How the predictions judge mutations in a small binder for a DUF6438 domain

The feature to notice first on this target is a tyrosine displayed on a helix, a broad aromatic surface with charged residues close by. The target is a DUF6438 domain-containing protein from Hyphobacterium sp., and the binder is a 76-residue minibinder. Structures and binding outcomes alike are computed by a model; nothing here is measured.

Target sequence: MRAFLLSISFFALAACATTGRSSDRIEISEGACFGSCPIYDLTLSPDDRYVLNGQRFTRVNGLTEGALSEGSYAYMARLLSDADFFNLPSDITFNNPELCPGPELSDLPPFTVTWTTRRGSHTVVWYTGCRNPVMRDLRDGLRDGFGYQSIVQPG

Starting binder sequence: NDYERFVKFLKNNIKRFKKFEKRERKILRRFKKAGLGKSKEGKQEVKRLKYHIKQFKKIRKRFKKRLKKLLKEEKQ

Here is the predicted structure of the unmutated complex.
């Protein structure tokens, strides 16, 4: 007489998914203006998460974090790639008269984007008083992608 | 693939922001019908609701424009 049949508990862990903690990130900051412009630093990760430091005129002051809609990071990375971001000028301010030839206006905020990939990191600093359709379209697209109205703007 | 993922993302956001606009328009209609829009505070709330409706529409239109561009690139 055989004594036991052991139940085979099968906790097969599917280790197929790469949980890639890439060092890739998109970092965005917007600075002061003469008025109530949100001032913040934002870090966006390939796993569709964000870390936001709201400094002034933001929905929440201080550090917050959360989830973006699925696919948001890949979409924003596509916008940066489509703009040829790594070849964009790093300085689109009045320190670059070729790209900002007009009189300096102190009423408008800077918009800064840093994109870090395995191949390297590139930063573009854009004073929004310097007319630049490429940067305006990129800012609008990135803001749509991470949900600026939902996580940065006060209600 | 990346193309299908981006098309899905864009379509989902177009639908989402259309729903946001519709909801805000409904709130605005009910607010006005209740007579709440006549006070100083009520007029400010009407202005806030109209601003949000306009912003949701702009965001939806930007997503639509990007979807059109993406579909055109695939056809080429």
């Amino acid at each position: 007489m055989r004594a036991f049949l052991l139940s085979i508990s099968f906790f097969a862990l599917a280790a197929c998914a790469t949980t890639g903690r890439s060092s890739d990130r998109i970092e965005i900051s917007e600075g002061a203006c003469f008025g109530s412009c949100p001032i913040y630093d934002l870090t966006l990760s390939p796993d569709d998460r964000y870390v936001l430091n709201g400094q002034r005129f933001t929905r929440v002051n201080g550090l917050t974090e959360g989830a973006l809609s699925e696919g948001s990071y890949a979409y924003m990375a596509r916008l940066l790639s489509d703009a040829d971001f790594f070849n964009l000028p790093s300085d689109i301010t009045f320190n670059n008269p070729e790209l900002c030839p007009g009189p300096e206006l102190s009423d408008l905020p800077p918009f800064t984007v840093t994109w870090t990939t395995r191949r390297g990191s590139h930063t573009v600093v854009w004073y929004t008083g310097c007319r630049n359709p490429v940067m305006r379209d990129l800012r609008d697209g990135l803001r749509d992608g991470f949900g600026y109205q939902s996580i940065v703007q006060p209600g | 693939n990346d193309y299908e993922r981006f098309v899905k993302f864009l379509k989902n956001n177009i639908k989402r922001f259309k729903k946001f606009e519709k909801r805000e328009r409904k709130i605005l209609r009910r607010f006005k019908k209740a007579g709440l829009g006549k006070s100083k505070e009520g007029k400010q709330e009407v202005k806030r609701l109209k601003y949000h409706i306009k912003q949701f529409k702009k965001i939806r239109k930007r997503f639509k424009k990007r979807l059109k561009k993406l579909l055109k690139e695939e056809k080429q």

That tyrosine is Tyr75 of the target. In the starting model, the binder surrounds it with Phe6, Phe9 and Leu10 from its first helix and Phe63 and Arg66 from its second. Nearby, the target offers a loop at Ser69 to Gly71, a basic residue at Arg78, and acidic residues at Asp82, Asp140 and Asp144. The binder's Arg62 pairs with Asp144, and its Glu73 with Arg78. Each trial below changes the reference, meaning the best design so far. Try to answer each question before reading on.

Trial 1. Evaluate the effect of R5L and F6A, both on the binder's first helix, on its affinity for the target. Prediction: affinity increases. Arg5 has no lasting contact with the target, whereas Leu5 rests against Ala74. Phe6 covers Ala74, Tyr75 and Arg78; Ala6 keeps only Tyr75. Elsewhere, Lys8 now reaches Glu70 and Leu70 reaches Arg78, though Glu73 comes near the like-charged Asp82. Perhaps a nonpolar residue at 5 suits Ala74 better than a charged one, but the mutations are not separated. Both carry forward into the new reference.

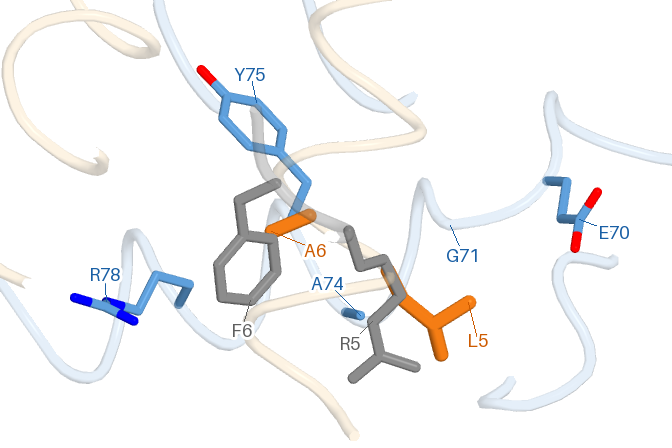
Close-up of R5L and F6A near target residues Ala74, Tyr75 and Arg78, with old side chains gray, new ones orange and target residues blue. Dashes in these pictures mark polar contacts in a single prediction; the text goes by what most predictions agree on, which may be fewer bonds.

Trial 2. Will the target be bound less tightly after Y3W and F9S on the first helix? Prediction: yes, far less tightly. In the reference, Phe9 lies against Ser69, Gly71, Ser72, Tyr75 and Gly145 of the target, while Tyr3 only grazes Arg78. The variant's placement is too uncertain to compare contacts. A likely reason is that serine, small and polar, cannot replace phenylalanine's aromatic surface, though Y3W may contribute. The reference is unchanged.

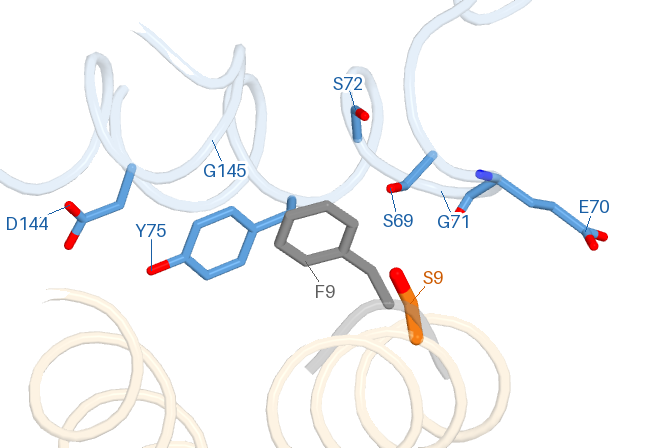
Close-up of F9S, laid onto the earlier design's pose, near target residues Ser69, Gly71, Tyr75 and Gly145.

Trial 3. Do D2E and Y3M, at the start of the first helix, leave the binder holding the target better or worse than the reference? Prediction: neither; binding looks about equal. Residue 2 lightly touches the target's Ala74 before and after, and residue 3 does the same with Arg78. With so little contact at stake, and the acidic charge at 2 retained, a small effect seems reasonable. Neither mutation is kept.

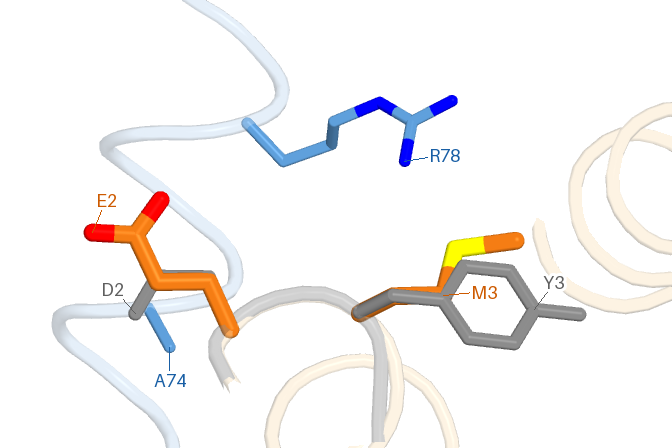
Close-up of D2E and Y3M near target residues Ala74 and Arg78.

Trial 4. Evaluate the effect of I59S and R66F, both on the second helix, on affinity for the target. Prediction: affinity increases. Ile59 rests on Asp144 of the target; Ser59 hydrogen-bonds to it instead. Arg66 gives up hydrogen bonds to Tyr75 and to the backbone of Asp137, but Phe66 still covers Tyr75 and Leu79 and adds Arg78 and Asp82. An aromatic side chain may suit the tyrosine and leucine here, although I59S shares any credit. Ala6 also gains Ala74, Phe9 gains Glu70, and Arg48 bonds to the backbone of Gly155, while Leu5 leaves Ala74. Both mutations join the reference.

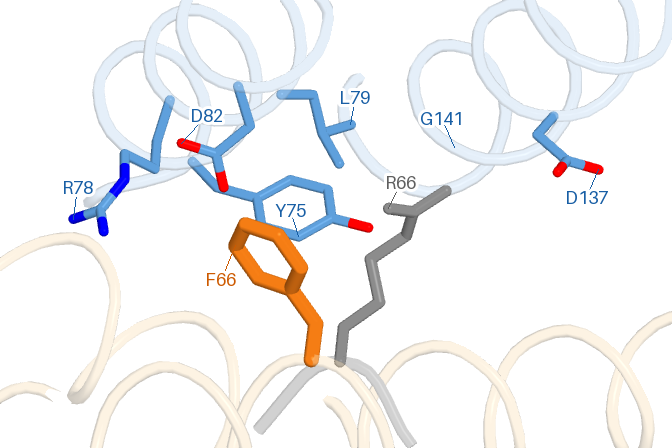
Close-up of R66F near target residues Tyr75, Arg78, Leu79 and Asp82.

Trial 5. Will the target be bound less tightly after F9Y on the first helix and R48H on the second? Prediction: yes, less tightly. Phe9 touches Ser69, Glu70, Gly71, Ser72, Tyr75 and Gly145; Tyr9 misses Glu70 and Gly145. His48 still touches Gly155 but loses Arg48's hydrogen bond to its backbone. Lys8 drops Glu70 and Asn13 its bond to Ser69, despite new contacts from Leu5 to Ala74 and His52 to Gln149. The added hydroxyl may fit this surface less well, but the histidine could matter too. The reference stays.

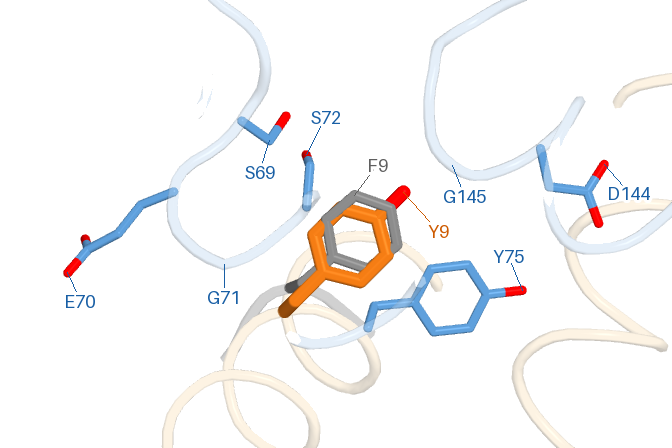
Close-up of F9Y near target residues Ser69, Glu70, Tyr75 and Gly145, from the trial that also carries R48H.

Trial 6. With Y3M and F9Y on the first helix, does the binder hold the target better or worse than the reference? Prediction: worse. Met3 rests on Arg78 more firmly than Tyr3 does, and Leu5 gains Ala74. Tyr9 hydrogen-bonds to the backbone of Gly145 but no longer touches Glu70; the contacts from Lys8 to Glu70 and Asn13 to Ser69 also go. The new polar bond apparently does not repay those losses. Neither mutation is adopted.

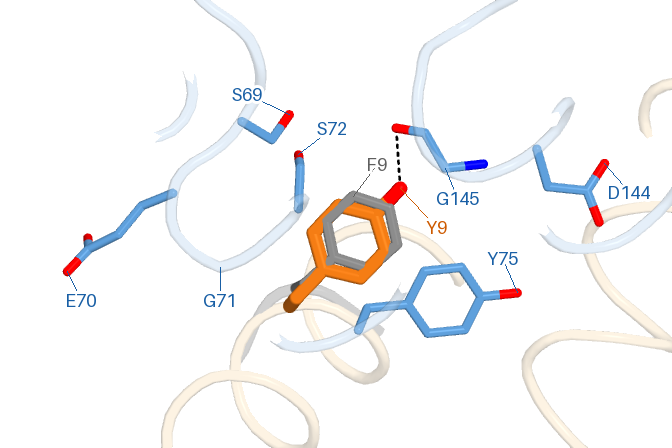
Close-up of F9Y near target residues Ser69, Glu70, Tyr75 and Gly145, from the trial that also carries Y3M.

Trial 7. Evaluate the effect of F9Y and R23E on affinity for the target. Prediction: affinity decreases by a large margin. Tyr9 again bonds to the backbone of Gly145 and misses Glu70. Residue 23, late in the first helix, has no lasting target contact as arginine or as glutamate. Lys8 and Asn13 lose Glu70 and Ser69, Arg48 loses its bond to Gly155, and Leu5 gains Ala74. R23E reverses a charge, but the contacts do not explain why the fall is so large. The reference stands.

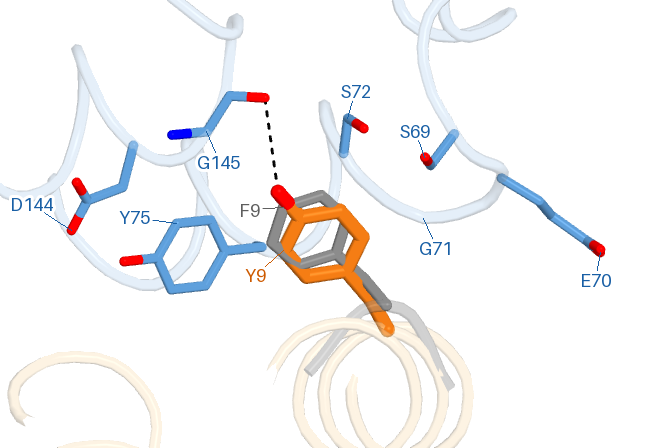
Close-up of F9Y near target residues Ser69, Glu70, Tyr75 and Gly145, from the trial that also carries R23E.

Trial 8. Will the target be bound less tightly after F9Y and R62K? Prediction: yes, far less tightly. In the reference, Arg62 on the second helix forms salt bridges with Asp140 and Asp144, while Phe9 covers the loop and Tyr75. No trustworthy arrangement emerges for the variant, so the new contacts cannot be read. Lysine keeps the positive charge, which suggests that charge alone may not be enough at 62, but F9Y clouds the point. Neither mutation is retained.

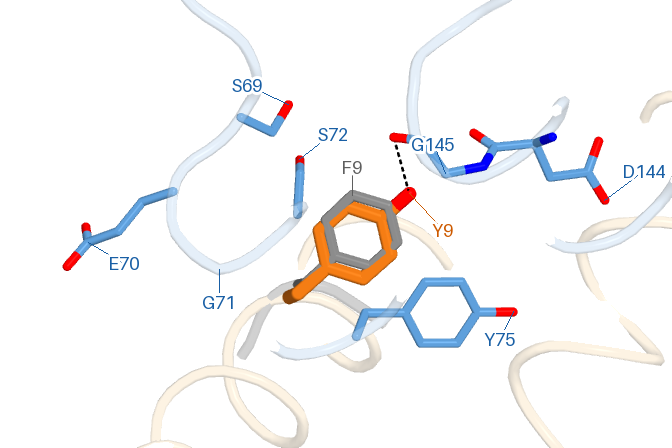
Close-up of F9Y near target residues Ser69, Glu70, Tyr75 and Gly145, from the trial that also carries R62K.

Trial 9. Do F9Y and F17H, both on the first helix, leave binding better or worse than the reference? Prediction: worse. Phe17 only skims Asp144, and His17 makes no lasting contact. Tyr9 bonds to the backbone of Gly145 but leaves Glu70. Leu5 now reaches Glu70 and Tyr51 hydrogen-bonds to Gln153, while Lys8 loses Glu70 and Asn13 loses Ser69. Since residue 17 has little contact to lose, the change at 9 is the likelier cause, though this is unproven. The reference remains as it was.

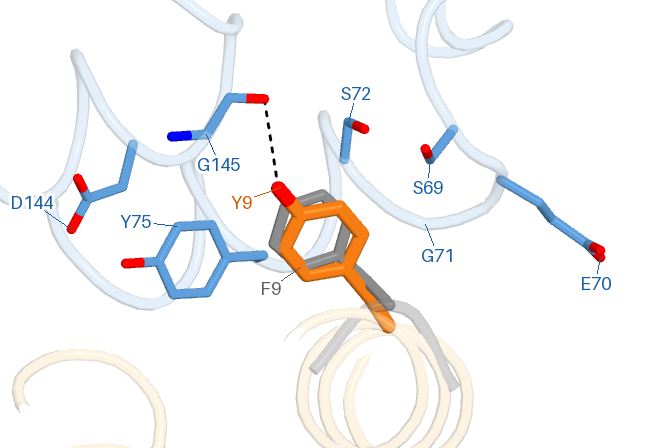
Close-up of F9Y near target residues Ser69, Glu70, Tyr75 and Gly145, from the trial that also carries F17H.

Trial 10. Evaluate the effect of R62M and F63Y, neighbors on the second helix, on affinity for the target. Prediction: affinity decreases sharply. Arg62 pairs with Asp140 and Asp144, and Phe63 rests against Tyr75 and Asp144. The variant's pose is unreliable, so its own contacts are unknown. Methionine has no charge with which to answer two aspartates, a plausible reason for the drop, but F63Y is not ruled out. Both mutations are set aside.

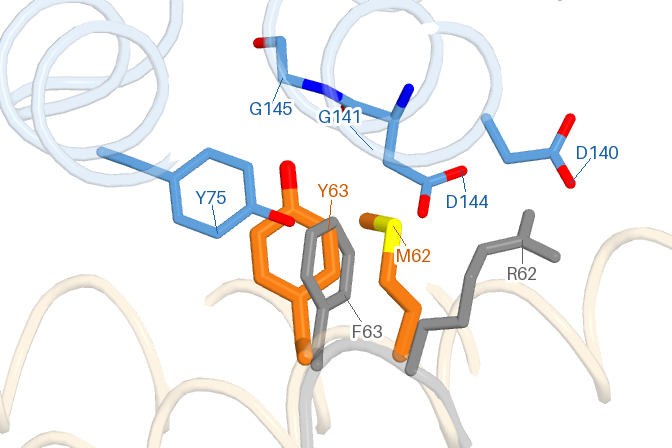
Close-up of R62M and F63Y, laid onto the earlier design's pose, near target residues Tyr75, Asp140 and Asp144.

Trial 11. Will the target be bound less tightly after F9V and F63N? Prediction: yes, much less tightly. These positions, one on each helix, both touch Tyr75; Phe9 also covers the Ser69 to Ser72 stretch, and Phe63 meets Asp144. The model cannot settle the variant on the target with confidence. Both replacements remove an aromatic ring beside Tyr75, which probably costs contact, though their shares cannot be divided. The reference is kept.

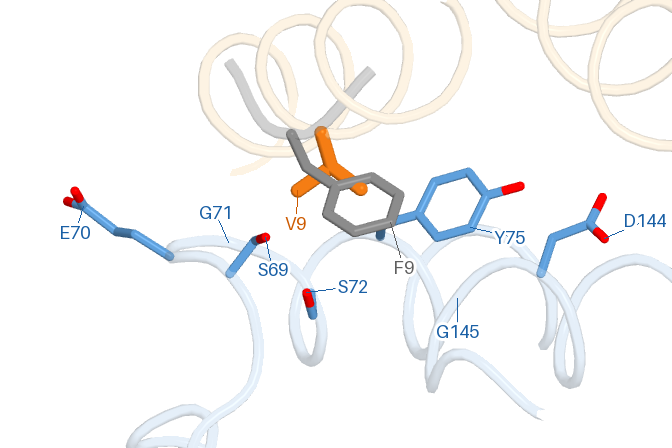
Close-up of F9V near target residues Ser69, Gly71, Tyr75 and Gly145.

Trial 12. Is the binder better or worse than the reference at holding the target with Y3F and F9Y? Prediction: worse. Phe3 rests more fully on Arg78, Tyr51 bonds to Gln153, and His52 touches Gln149. Against that, Tyr9 loses Glu70 and Gly145, Lys8 loses Glu70, Asn13 loses Ser69, and Arg48 loses its bond to Gly155. Gains at the edge seem not to offset weaker contact around residue 9. Nothing carries forward.

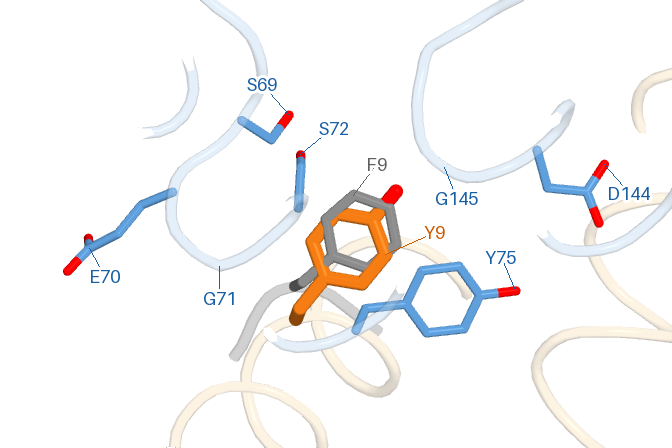
Close-up of F9Y near target residues Ser69, Glu70, Tyr75 and Gly145, from the trial that also carries Y3F.

Trial 13. Evaluate the effect of D2I and R48K on affinity for the target. Prediction: affinity decreases. In the current reference, Asp2 forms a salt bridge with the target's Arg21; Ile2 has no charge to do so and only brushes Ala74. Lys48 keeps both the touch on Gly155 and the hydrogen bond to its backbone. Phe9 loses Glu70. The missing salt bridge is the likelier reason, but R48K is not cleared. The reference holds.

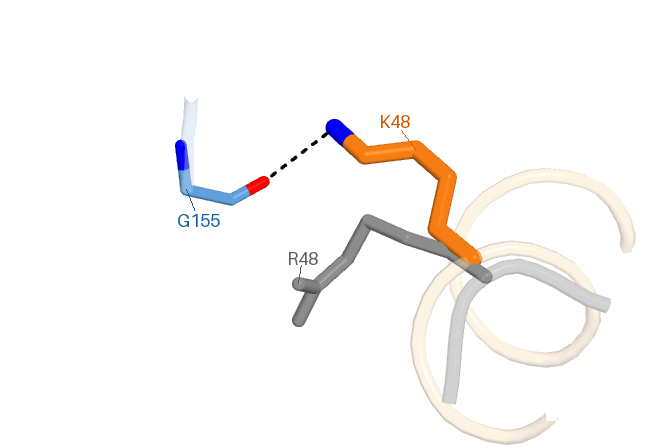
Close-up of R48K near target residue Gly155.

Trial 14. Will the target be bound less tightly after F9T and K69D? Prediction: yes, far less tightly. Lys69, on the second helix, forms a salt bridge with Asp82, and Phe9 covers Tyr75 and the neighboring loop. The variant yields no dependable pose. Aspartate at 69 would face a like charge, and threonine at 9 is small and polar; either could hurt, and the trial cannot separate them. Both are dropped.

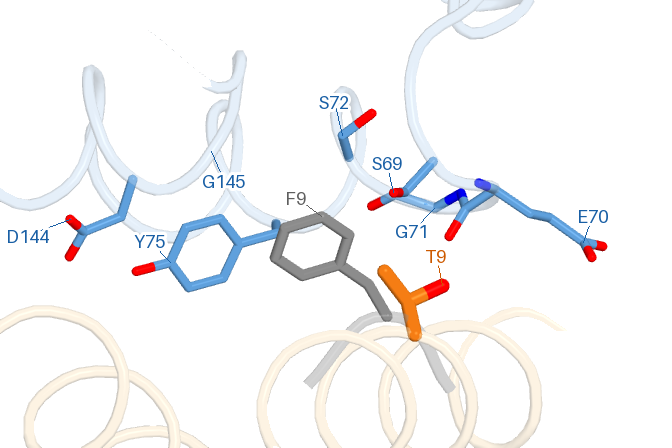
Close-up of F9T, laid onto the earlier design's pose, near target residues Ser69, Gly71, Tyr75 and Gly145.

Trial 15. Do F9M and N13Y, on the first helix, leave the binder better or worse than the reference? Prediction: much worse. Phe9 has its broad contact with the loop and Tyr75, and Asn13 hydrogen-bonds to Ser69. The new contacts cannot be judged, because the pose is uncertain. Methionine is nonpolar but lacks a ring, so greasiness alone may not suffice at 9; the bulkier Tyr13 may also interfere. The reference is untouched.

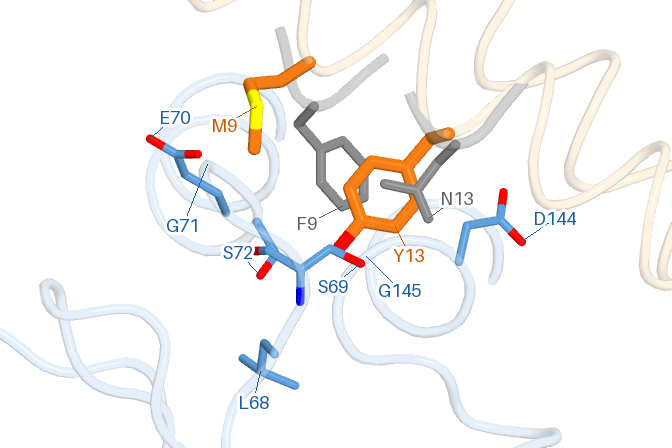
Close-up of F9M and N13Y, laid onto the earlier design's pose, near target residues Ser69, Glu70, Gly71 and Gly145.

Trial 16. Evaluate the effect of F56L and F63Y, on the second helix, on affinity for the target. Prediction: affinity decreases. Phe56 rests on Gln149, but Leu56 finds no lasting contact. Tyr63 keeps Tyr75 and Asp144 and adds a hydrogen bond to the backbone of Asp144. Hydrogen bonds from Asn13 to Ser69, Arg48 to Gly155 and His52 to Gln149 disappear. Leucine's smaller, nonaromatic side chain may explain the loss at 56, but not necessarily the whole result. Neither mutation stays.

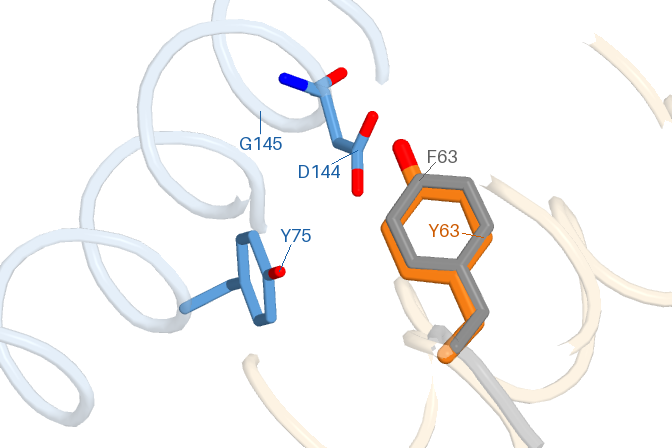
Close-up of F63Y near target residues Tyr75, Asp144 and Gly145.

Trial 17. Will the target be bound less tightly after A6V on the first helix and L70F on the second? Prediction: no, about equally tightly. Val6 touches Ala74 and Tyr75 just as Ala6 does, and Phe70 stays on Arg78 as Leu70 does. Leu5 gains Glu70 and Ala74. The exchanges are all nonpolar and preserve the direct contacts, which fits the small effect. The reference does not change.

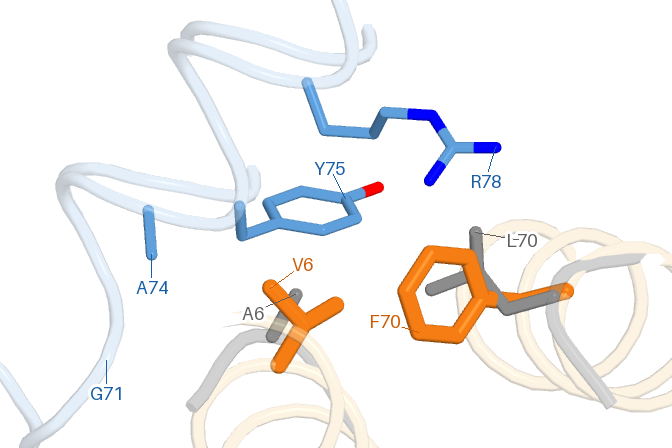
Close-up of A6V and L70F near target residues Ala74, Tyr75 and Arg78.

Trial 18. Do L10K on the first helix and F66H on the second leave the binder holding the target better or worse than the reference? Prediction: far worse. Leu10 rests on Tyr75, and Phe66 covers Tyr75, Arg78, Leu79 and Asp82. No reliable pose is available for the variant. Both mutations put more polar side chains where nonpolar ones meet Tyr75, a probable reason, though the blame cannot be assigned to either. The reference survives.

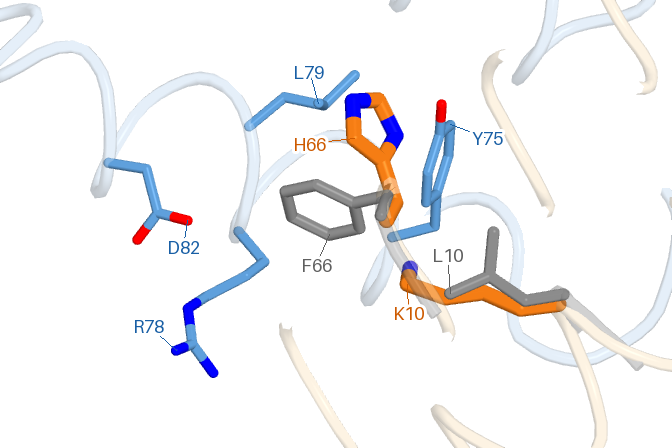
Close-up of L10K and F66H, laid onto the earlier design's pose, near target residues Tyr75, Arg78, Leu79 and Asp82.

The best design overall is therefore the one reached in trial 4, carrying R5L, F6A, I59S and R66F. It is predicted to bind far better than the start.

Final binder sequence: NDYELAVKFLKNNIKRFKKFEKRERKILRRFKKAGLGKSKEGKQEVKRLKYHIKQFKKSRKRFKKFLKKLLKEEKQ

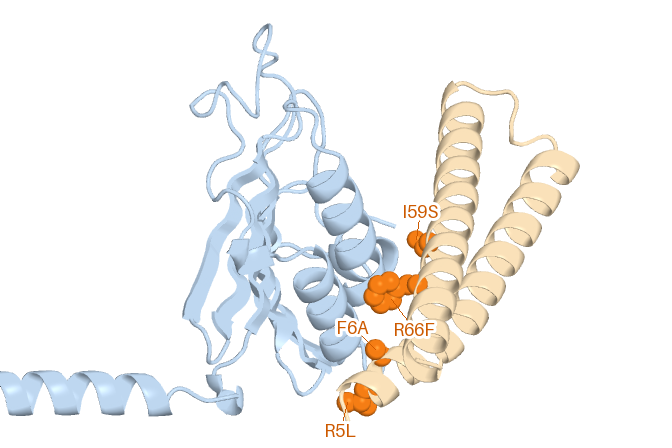
The whole final complex, with the target pale blue, the binder pale orange, and the side chains that differ from the start shown as orange spheres.

What does this target want from a binder? The predictions favor a nonpolar, largely aromatic surface around Tyr75: Phe9 and Leu10 from the first helix, Phe63 and Phe66 from the second. Position 9 has the most consistent evidence. Tyrosine, serine, valine, threonine and methionine all accompany a predicted loss there, though always alongside another mutation. Polar replacements at 10, 63 and 66 also appear only in losing pairs, so they are best avoided without being called proven faults.

Around that center, charge should be matched. The predictions favor arginine at 62 facing Asp140 and Asp144, lysine at 69 facing Asp82, and an acidic residue at 2, where Arg21 is within reach. Phe56 against Gln149 and Arg48 at the Gly155 backbone look worth keeping, with less certainty. Serine at 59 can bond to Asp144, and leucine at 5 belongs to a favored pair, but neither is tested alone.

Some places look more forgiving. Alanine and valine seem interchangeable at 6, as do leucine and phenylalanine at 70, and position 3 shows no clear preference. New contacts at such edges do not reliably make up for a disturbed center. Whether any of these designs truly binds remains unknown until it is tested.